# Fitting a helical minibinder to a Crp/Fnr family regulator

The site on this Crp/Fnr family transcriptional regulator mixes oily and aromatic side chains with charged and polar ones. A binder must cover the oily surface without leaving polar groups stranded away from water. All structures and binding effects described here come from computation, and none has been measured in a laboratory.

Target sequence: MYEQLSKYILDCIAVNDEQLRTILSYFHPLSLKKKEIVASIGQPARRMYFVNKGCLRVCFIKNDGSEVTRRFAFENAFSTSLVSFISGKPLTEYTQAVEPTELLYISRNDFYYLLEQIPAWEKFYRSYLEHAYVTNTNRLQSFITLDATERYQLLLNEHPQIVLRLPNKLVANYLNISQEALSRLKAKR

Starting binder, 64 residues: MKKSKRSFKRILKRFEKDFKKLFKFFKKNNGDDDDDDGEERKFMLEEIIEIFIELIRLFKREFS

In silico complex, binder last:
Amino acid sequence: MYEQLSKYILDCIAVNDEQLRTILSYFHPLSLKKKEIVASIGQPARRMYFVNKGCLRVCFIKNDGSEVTRRFAFENAFSTSLVSFISGKPLTEYTQAVEPTELLYISRNDFYYLLEQIPAWEKFYRSYLEHAYVTNTNRLQSFITLDATERYQLLLNEHPQIVLRLPNKLVANYLNISQEALSRLKAKR
Amino acid sequence: MKKSKRSFKRILKRFEKDFKKLFKFFKKNNGDDDDDDGEERKFMLEEIIEIFIELIRLFKREFS
Repeated sequence: MYEQLSKYILDCIAVNDEQLRTILSYFHPLSLKKKEIVASIGQPARRMYFVNKGCLRVCFIKNDGSEVTRRFAFENAFSTSLVSFISGKPLTEYTQAVEPTELLYISRNDFYYLLEQIPAWEKFYRSYLEHAYVTNTNRLQSFITLDATERYQLLLNEHPQIVLRLPNKLVANYLNISQEALSRLKAKR
Repeated sequence: MKKSKRSFKRILKRFEKDFKKLFKFFKKNNGDDDDDDGEERKFMLEEIIEIFIELIRLFKREFS
């Protein structure tokens, strides 16, 4: 249950066995069915999630009621809505299981408690934030500077798992294009 | 902590470059937030800024 999380932490920071055991003791299992929502709009993000098995997506609801998938998190990835997690403000996006999903989660309070108790945990958090910064800026810039063909090619090159593993509907939603446009892009390749 | 100081300087330089580009884009499109996509992109920018501020806070703790 904790083997994947243990490996992730040890690959990122140097901690002894006692410190690792302490960190893991704050993570709790949570199983989700397909389409189950784990973080709802209107509530603060009170947890950070680690994916043992399955896939999460983070979705924004536009004013016309349509959804845009902003992120996917597959196995061995952390996920939370950082704006709400950091600030405590209510969520304006939601997180949903794309398929049956097994998570480990840590509460926001316990996450910040570990920052005070285990110095290496601060390095873990900084590493996560740096990765999230780069990922989020790259994605926003892709919508500003690239056309649909270029975004699709970038996705194939950097995250082929998204295209290969997920239904066209979700991939098109993530690229902000129609399914028909995605089908045409796939046929050209 | 040479790695964290070098990593932070890299992020700082990247933020300056990214912010100039993003600010120009949002200012050019100001007056009309085009369509519903503008709301999402403003949220994405807010998230980037929040992450950056949190990184500064952590850096100050390490070197204070």

Every change is made to the binder, and each variant is built on and compared with the best design so far.

## D36K/M44I

Q: In the binder's second helix, D36 touches target K62 near the like-charged D64, and M44 lies against target R139 and L140. What does D36K/M44I do?

A: Predicted affinity holds steady, and neither change is kept. K36 hydrogen-bonds with target K62 and N176 through backbone atoms, while I44 adds target N136 and F143, without net benefit.

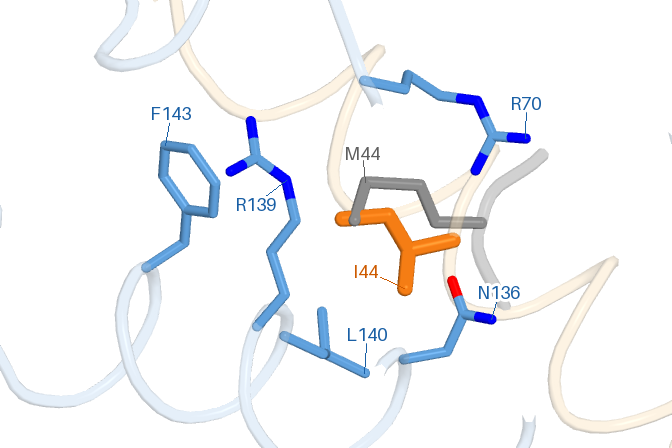
M44I beside target N136, R139, L140 and F143, with the old side chain gray, the new one orange and target residues blue. Each close-up shows one of several predicted models, with close polar atoms joined by dashes; the text follows the consensus of the predictions, so the two can differ.

## F43Q

Q: F43, in the second helix, rests on target F60, R70 and E93. How does F43Q fare?

A: Computed binding goes down sharply, and the change is dropped. No reliable bound arrangement emerges, so the reason is uncertain, but this design may depend on the ring's broad packing surface.

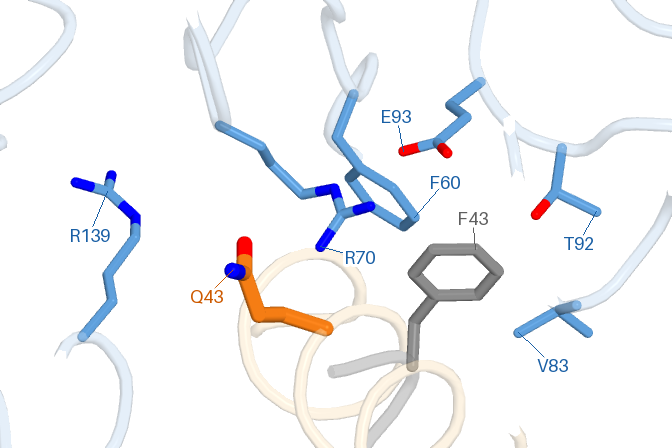
F43Q laid onto the earlier design's pose, near target F60, R70 and E93.

## M44I

Q: What happens when M44I alone replaces the methionine against target R139 and L140?

A: The variant ranks about level, so methionine stays. Isoleucine again adds target N136 and F143, suggesting that either hydrophobic shape fills this space adequately.

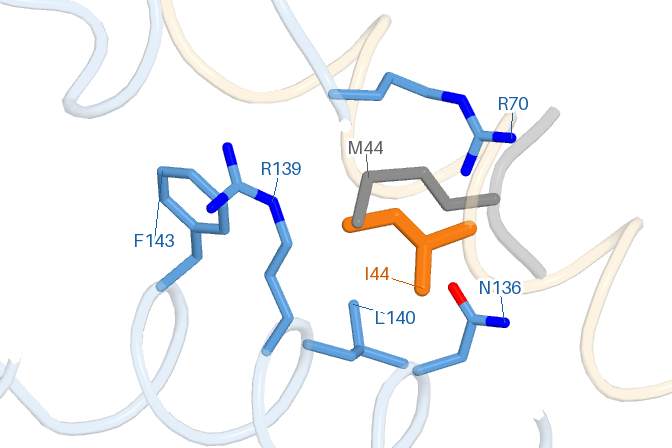
M44I among target N136, R139, L140 and F143.

## D37N

Q: D37, in the second helix, forms a salt bridge with target K62. What follows when D37N removes its charge?

A: Predicted affinity is essentially unchanged, and D37 remains. Asparagine instead touches target F143 and hydrogen-bonds to N176, which may offset the lost bridge.

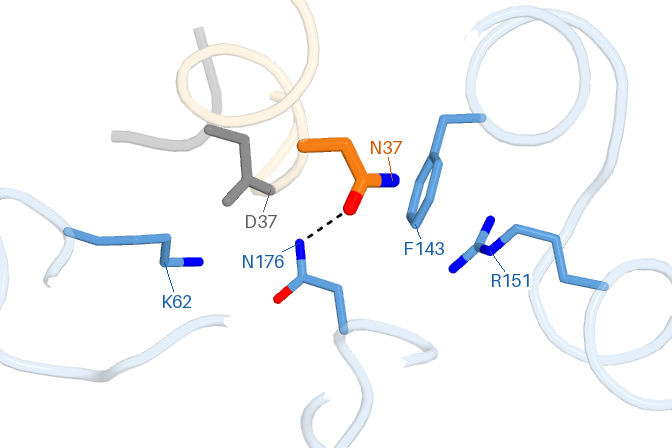
D37N with target K62, F143 and N176.

## G31E/D36K

Q: Loop residue G31 has no lasting target contact, while D36 touches target K62 near D64. What about G31E/D36K?

A: Computed binding stays much the same, and the pair is set aside. E31 also makes no lasting contact, and the backbone of K36 hydrogen-bonds to target K62. The repulsion near D64 was probably minor.

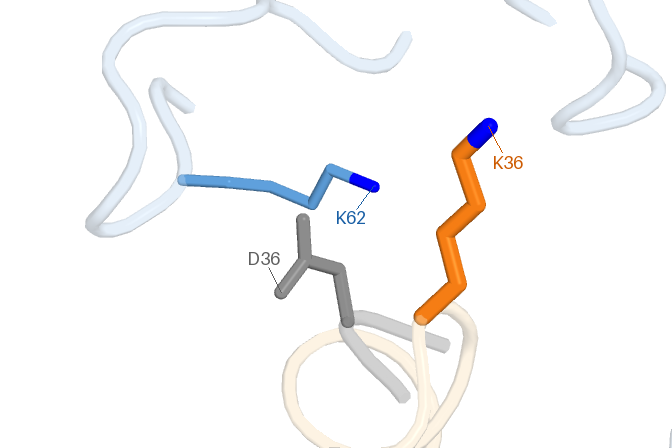
D36K near target K62, with the old binder laid onto the new pose.

## F43Y/E47V

Q: F43 covers target F60, R70 and E93. One turn along, E47 forms salt bridges with target R70 and R71, hydrogen-bonds to N136, touches V83 and sits near the acidic E93. How does F43Y/E47V compare?

A: It ranks about the same and is not adopted. Y43 keeps the ring's packing and adds hydrogen bonds to target T92 and E93, while V47 retains only V83. Gains and losses may cancel, or the salt bridges may be worth little.

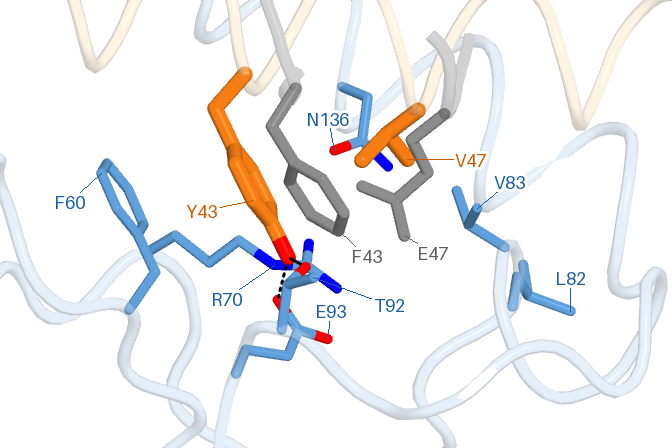
F43Y/E47V near target F60, R70, V83, T92 and E93.

## E40L/E47Q

Q: E40, in the second helix, lies on target F60 and V68, while E47 pairs with target R70 and R71. What comes of E40L/E47Q?

A: Predicted affinity rises, and both changes are carried forward. L40 packs against target V68 and F143, and Q47 touches R70 without the salt bridges. Leucine plausibly suits this oily patch better than a carboxylate, which is costly to remove from water, but this variant cannot apportion the credit.

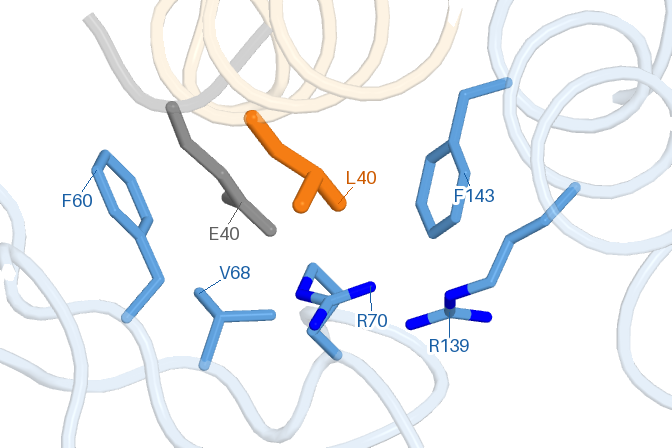
E40L with target F60, V68 and F143.

## R14V/E39F

Q: R14, in the first helix, touches target Y133 and V134 and hydrogen-bonds to N138. E39, in the second, touches target F60 and K62 and hydrogen-bonds to N63. What does R14V/E39F do?

A: The pair is computed to be strongly unfavorable and is discarded. V14 has no stable contact, and F39 keeps target F60 and K62 but loses N63. Lost hydrogen bonds at either position could be responsible.

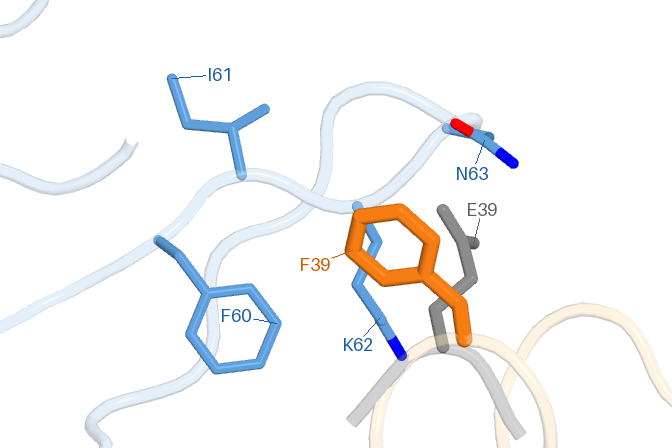
E39F beside target F60, K62 and N63.

## K21H

Q: K21, in the first helix, only grazes target Q141. Does K21H matter?

A: Predicted affinity hardly moves, so lysine stays. Histidine likewise just brushes target Q141, as might be expected at the interface's edge.

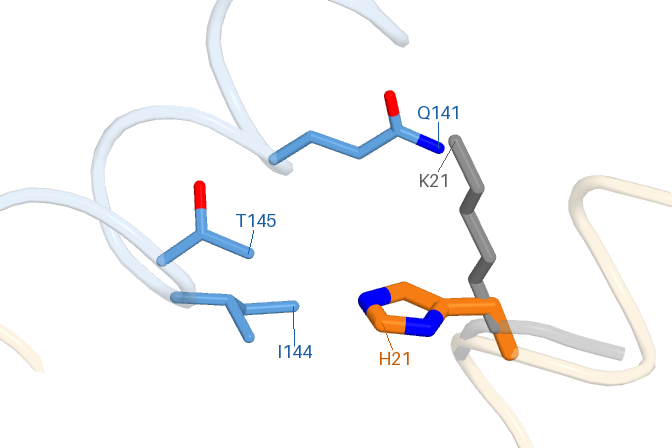
K21H near target Q141, I144 and T145.

## S7N/E50Y

Q: S7, in the first helix, hydrogen-bonds to target E130, and E50, in the second, touches target V83. Where does S7N/E50Y rank?

A: It ranks alongside the best design so far and is not kept. N7 loses the hydrogen bond, while Y50 covers target V83 and S87 and hydrogen-bonds to K89, perhaps an even trade.

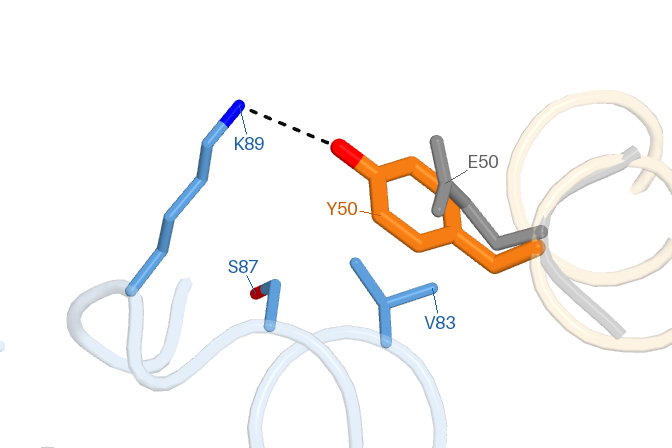
E50Y with target V83, S87 and K89.

## D18E/R41L

Q: D18, in the first helix, touches target T137 and hydrogen-bonds to Y133 and Q141. R41, in the second, lies on target L140 and F143 and hydrogen-bonds to the F143 backbone. What is the effect of D18E/R41L?

A: Computed binding goes down, and both are left behind. The longer E18 only skims target T137 and Q141. L41 keeps the packing, but its side chain cannot hydrogen-bond. Either polar loss might explain the decline.

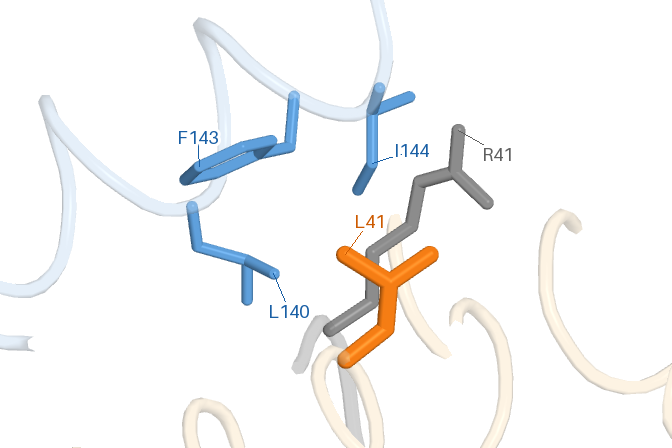
R41L against target L140, F143 and I144.

## I11Q

Q: I11, in the first helix, now makes only slight contact with target Y133. How does I11Q do?

A: Predicted affinity is higher, and Q11 joins the best design so far. Glutamine itself scarcely reaches target E130, but binder F8 now meets target R126 and binder F15 gains target E130, while binder S7 and R14 lose contacts. The helix may settle differently, though the contacts offer no clear explanation.

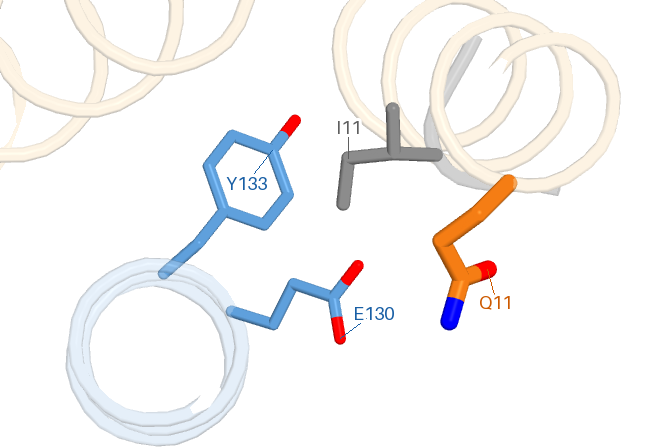
I11Q near target E130 and Y133.

## L22R

Q: L22, in the first helix, nestles against target T137, L140 and Q141. What happens with L22R?

A: The variant ranks lower, so leucine is retained. Arginine touches target T137 and hydrogen-bonds to Q141 but abandons L140. The new bond probably fails to repay the lost hydrophobic packing.

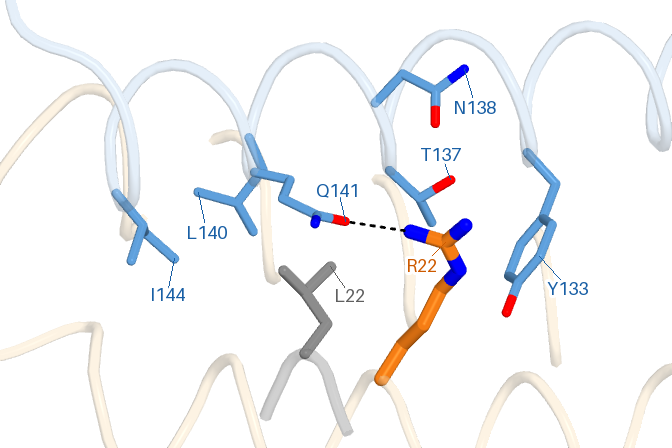
L22R with target T137, L140 and Q141.

## F43Q/M44I

Q: F43 still rests on target F60, R70 and E93, and M44 on target N136, R139 and L140. What does F43Q/M44I do here?

A: Computed binding is about unchanged, and neither is adopted. Q43 touches target F60 and hydrogen-bonds to T92 and E93, while I44 keeps methionine's partners. Given the earlier steep fall with F43Q, the need for the ring seems to depend on context; I44 or the changes already kept may compensate.

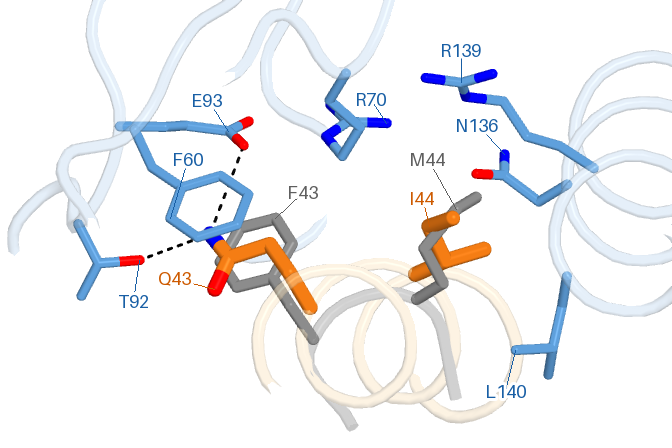
F43Q/M44I near target F60, T92, E93, N136, R139 and L140.

## F15I/Q47E

Q: F15, in the first helix, spans target E130, Y133 and V134, and Q47 touches target R70. How does F15I/Q47E compare?

A: Predicted affinity falls steeply, and the pair is rejected. I15 holds only target Y133, while E47 regains its salt bridges to target R70 and R71. Lost aromatic coverage is a plausible cause, but the pair alone cannot establish that.

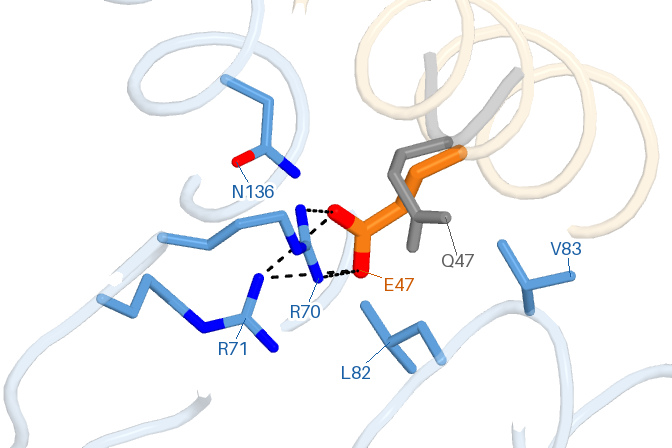
Q47E with target R70, R71, V83 and N136.

## D37H/M44I

Q: D37 now touches target F143 and hydrogen-bonds to N176, and M44 meets target N136, R139 and L140. What results from D37H/M44I?

A: The pair is computed to be roughly neutral and is not kept. H37 adds packing and a hydrogen bond with target R151, and I44 matches methionine's contacts. Position 37 appears to tolerate varied polar side chains.

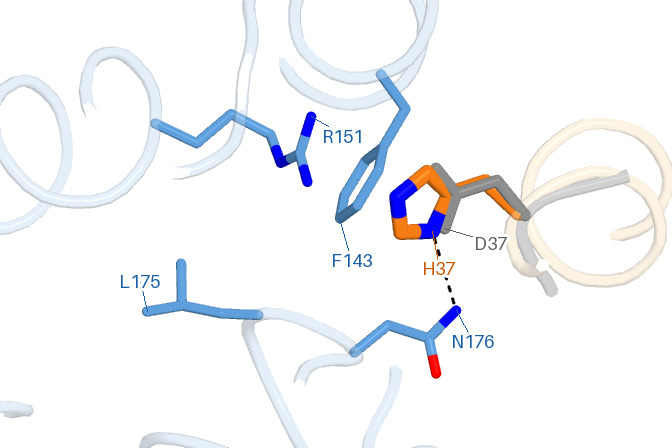
D37H beside target F143, R151 and N176.

## Q47E

Q: Q47 lies against target R70. What does Q47E do by itself?

A: Predicted affinity stays about level, and glutamine remains. Glutamate restores the salt bridges to target R70 and R71 and the hydrogen bond to N136, perhaps offset by desolvation and the nearby E93. This points to F15I as the main cause of the F15I/Q47E fall, and to E40L as the likelier source of the E40L/E47Q gain.

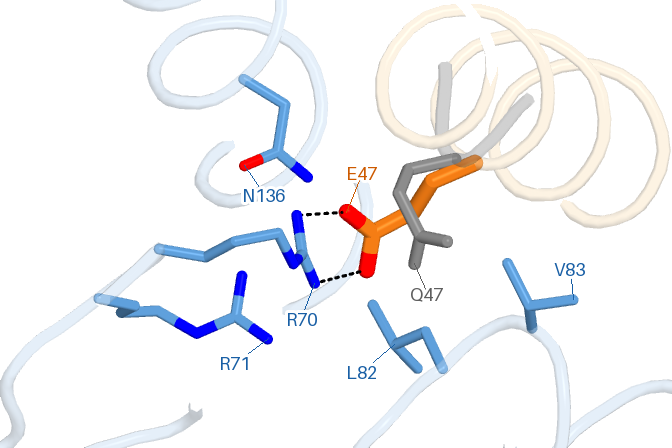
Q47E among target R70, R71, V83 and N136.

## The resulting design

The best design overall carries I11Q/E40L/E47Q. It ranks far higher than the start, and its interface is predicted with confidence.

Final sequence: MKKSKRSFKRQLKRFEKDFKKLFKFFKKNNGDDDDDDGELRKFMLEQIIEIFIELIRLFKREFS

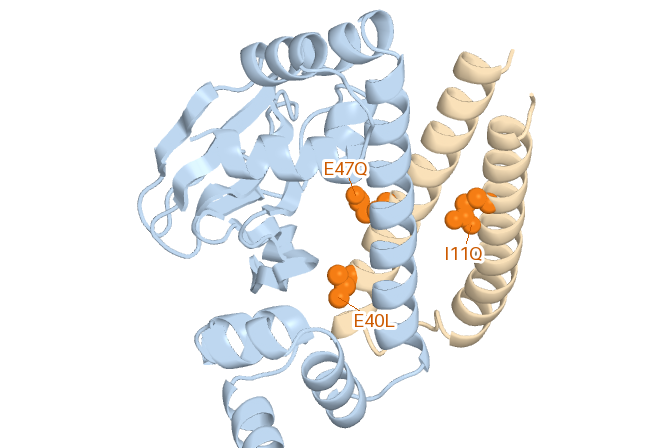
The final complex, with the target pale blue, the binder pale orange and side chains that differ from the start as orange spheres.

## What this target wants from a binder

The predictions favor hydrophobic coverage: an aromatic ring at binder position 15 over target Y133 and V134, leucine at 22 against target L140, and leucine at 40 against target V68 and F143. Position 44 accepts methionine or isoleucine, and a ring at 43 is the safer choice beside target F60. Binder I48, I51, L55 and L58 extend the modelled core along the target's helical face, though they were never varied.

Around that core, the predictions favor glutamine over isoleucine at binder position 11. They also support keeping binder R14, D18, E39 and R41, although these were changed only in pairs. Positions 21, 36, 37 and 47 appear tolerant.

The changes to avoid are shrinking binder F15, putting a charge on the oily patches at 22 or 40, and stripping away several peripheral hydrogen bonds together. Extra contacts or salt bridges alone often leave computed binding where it was.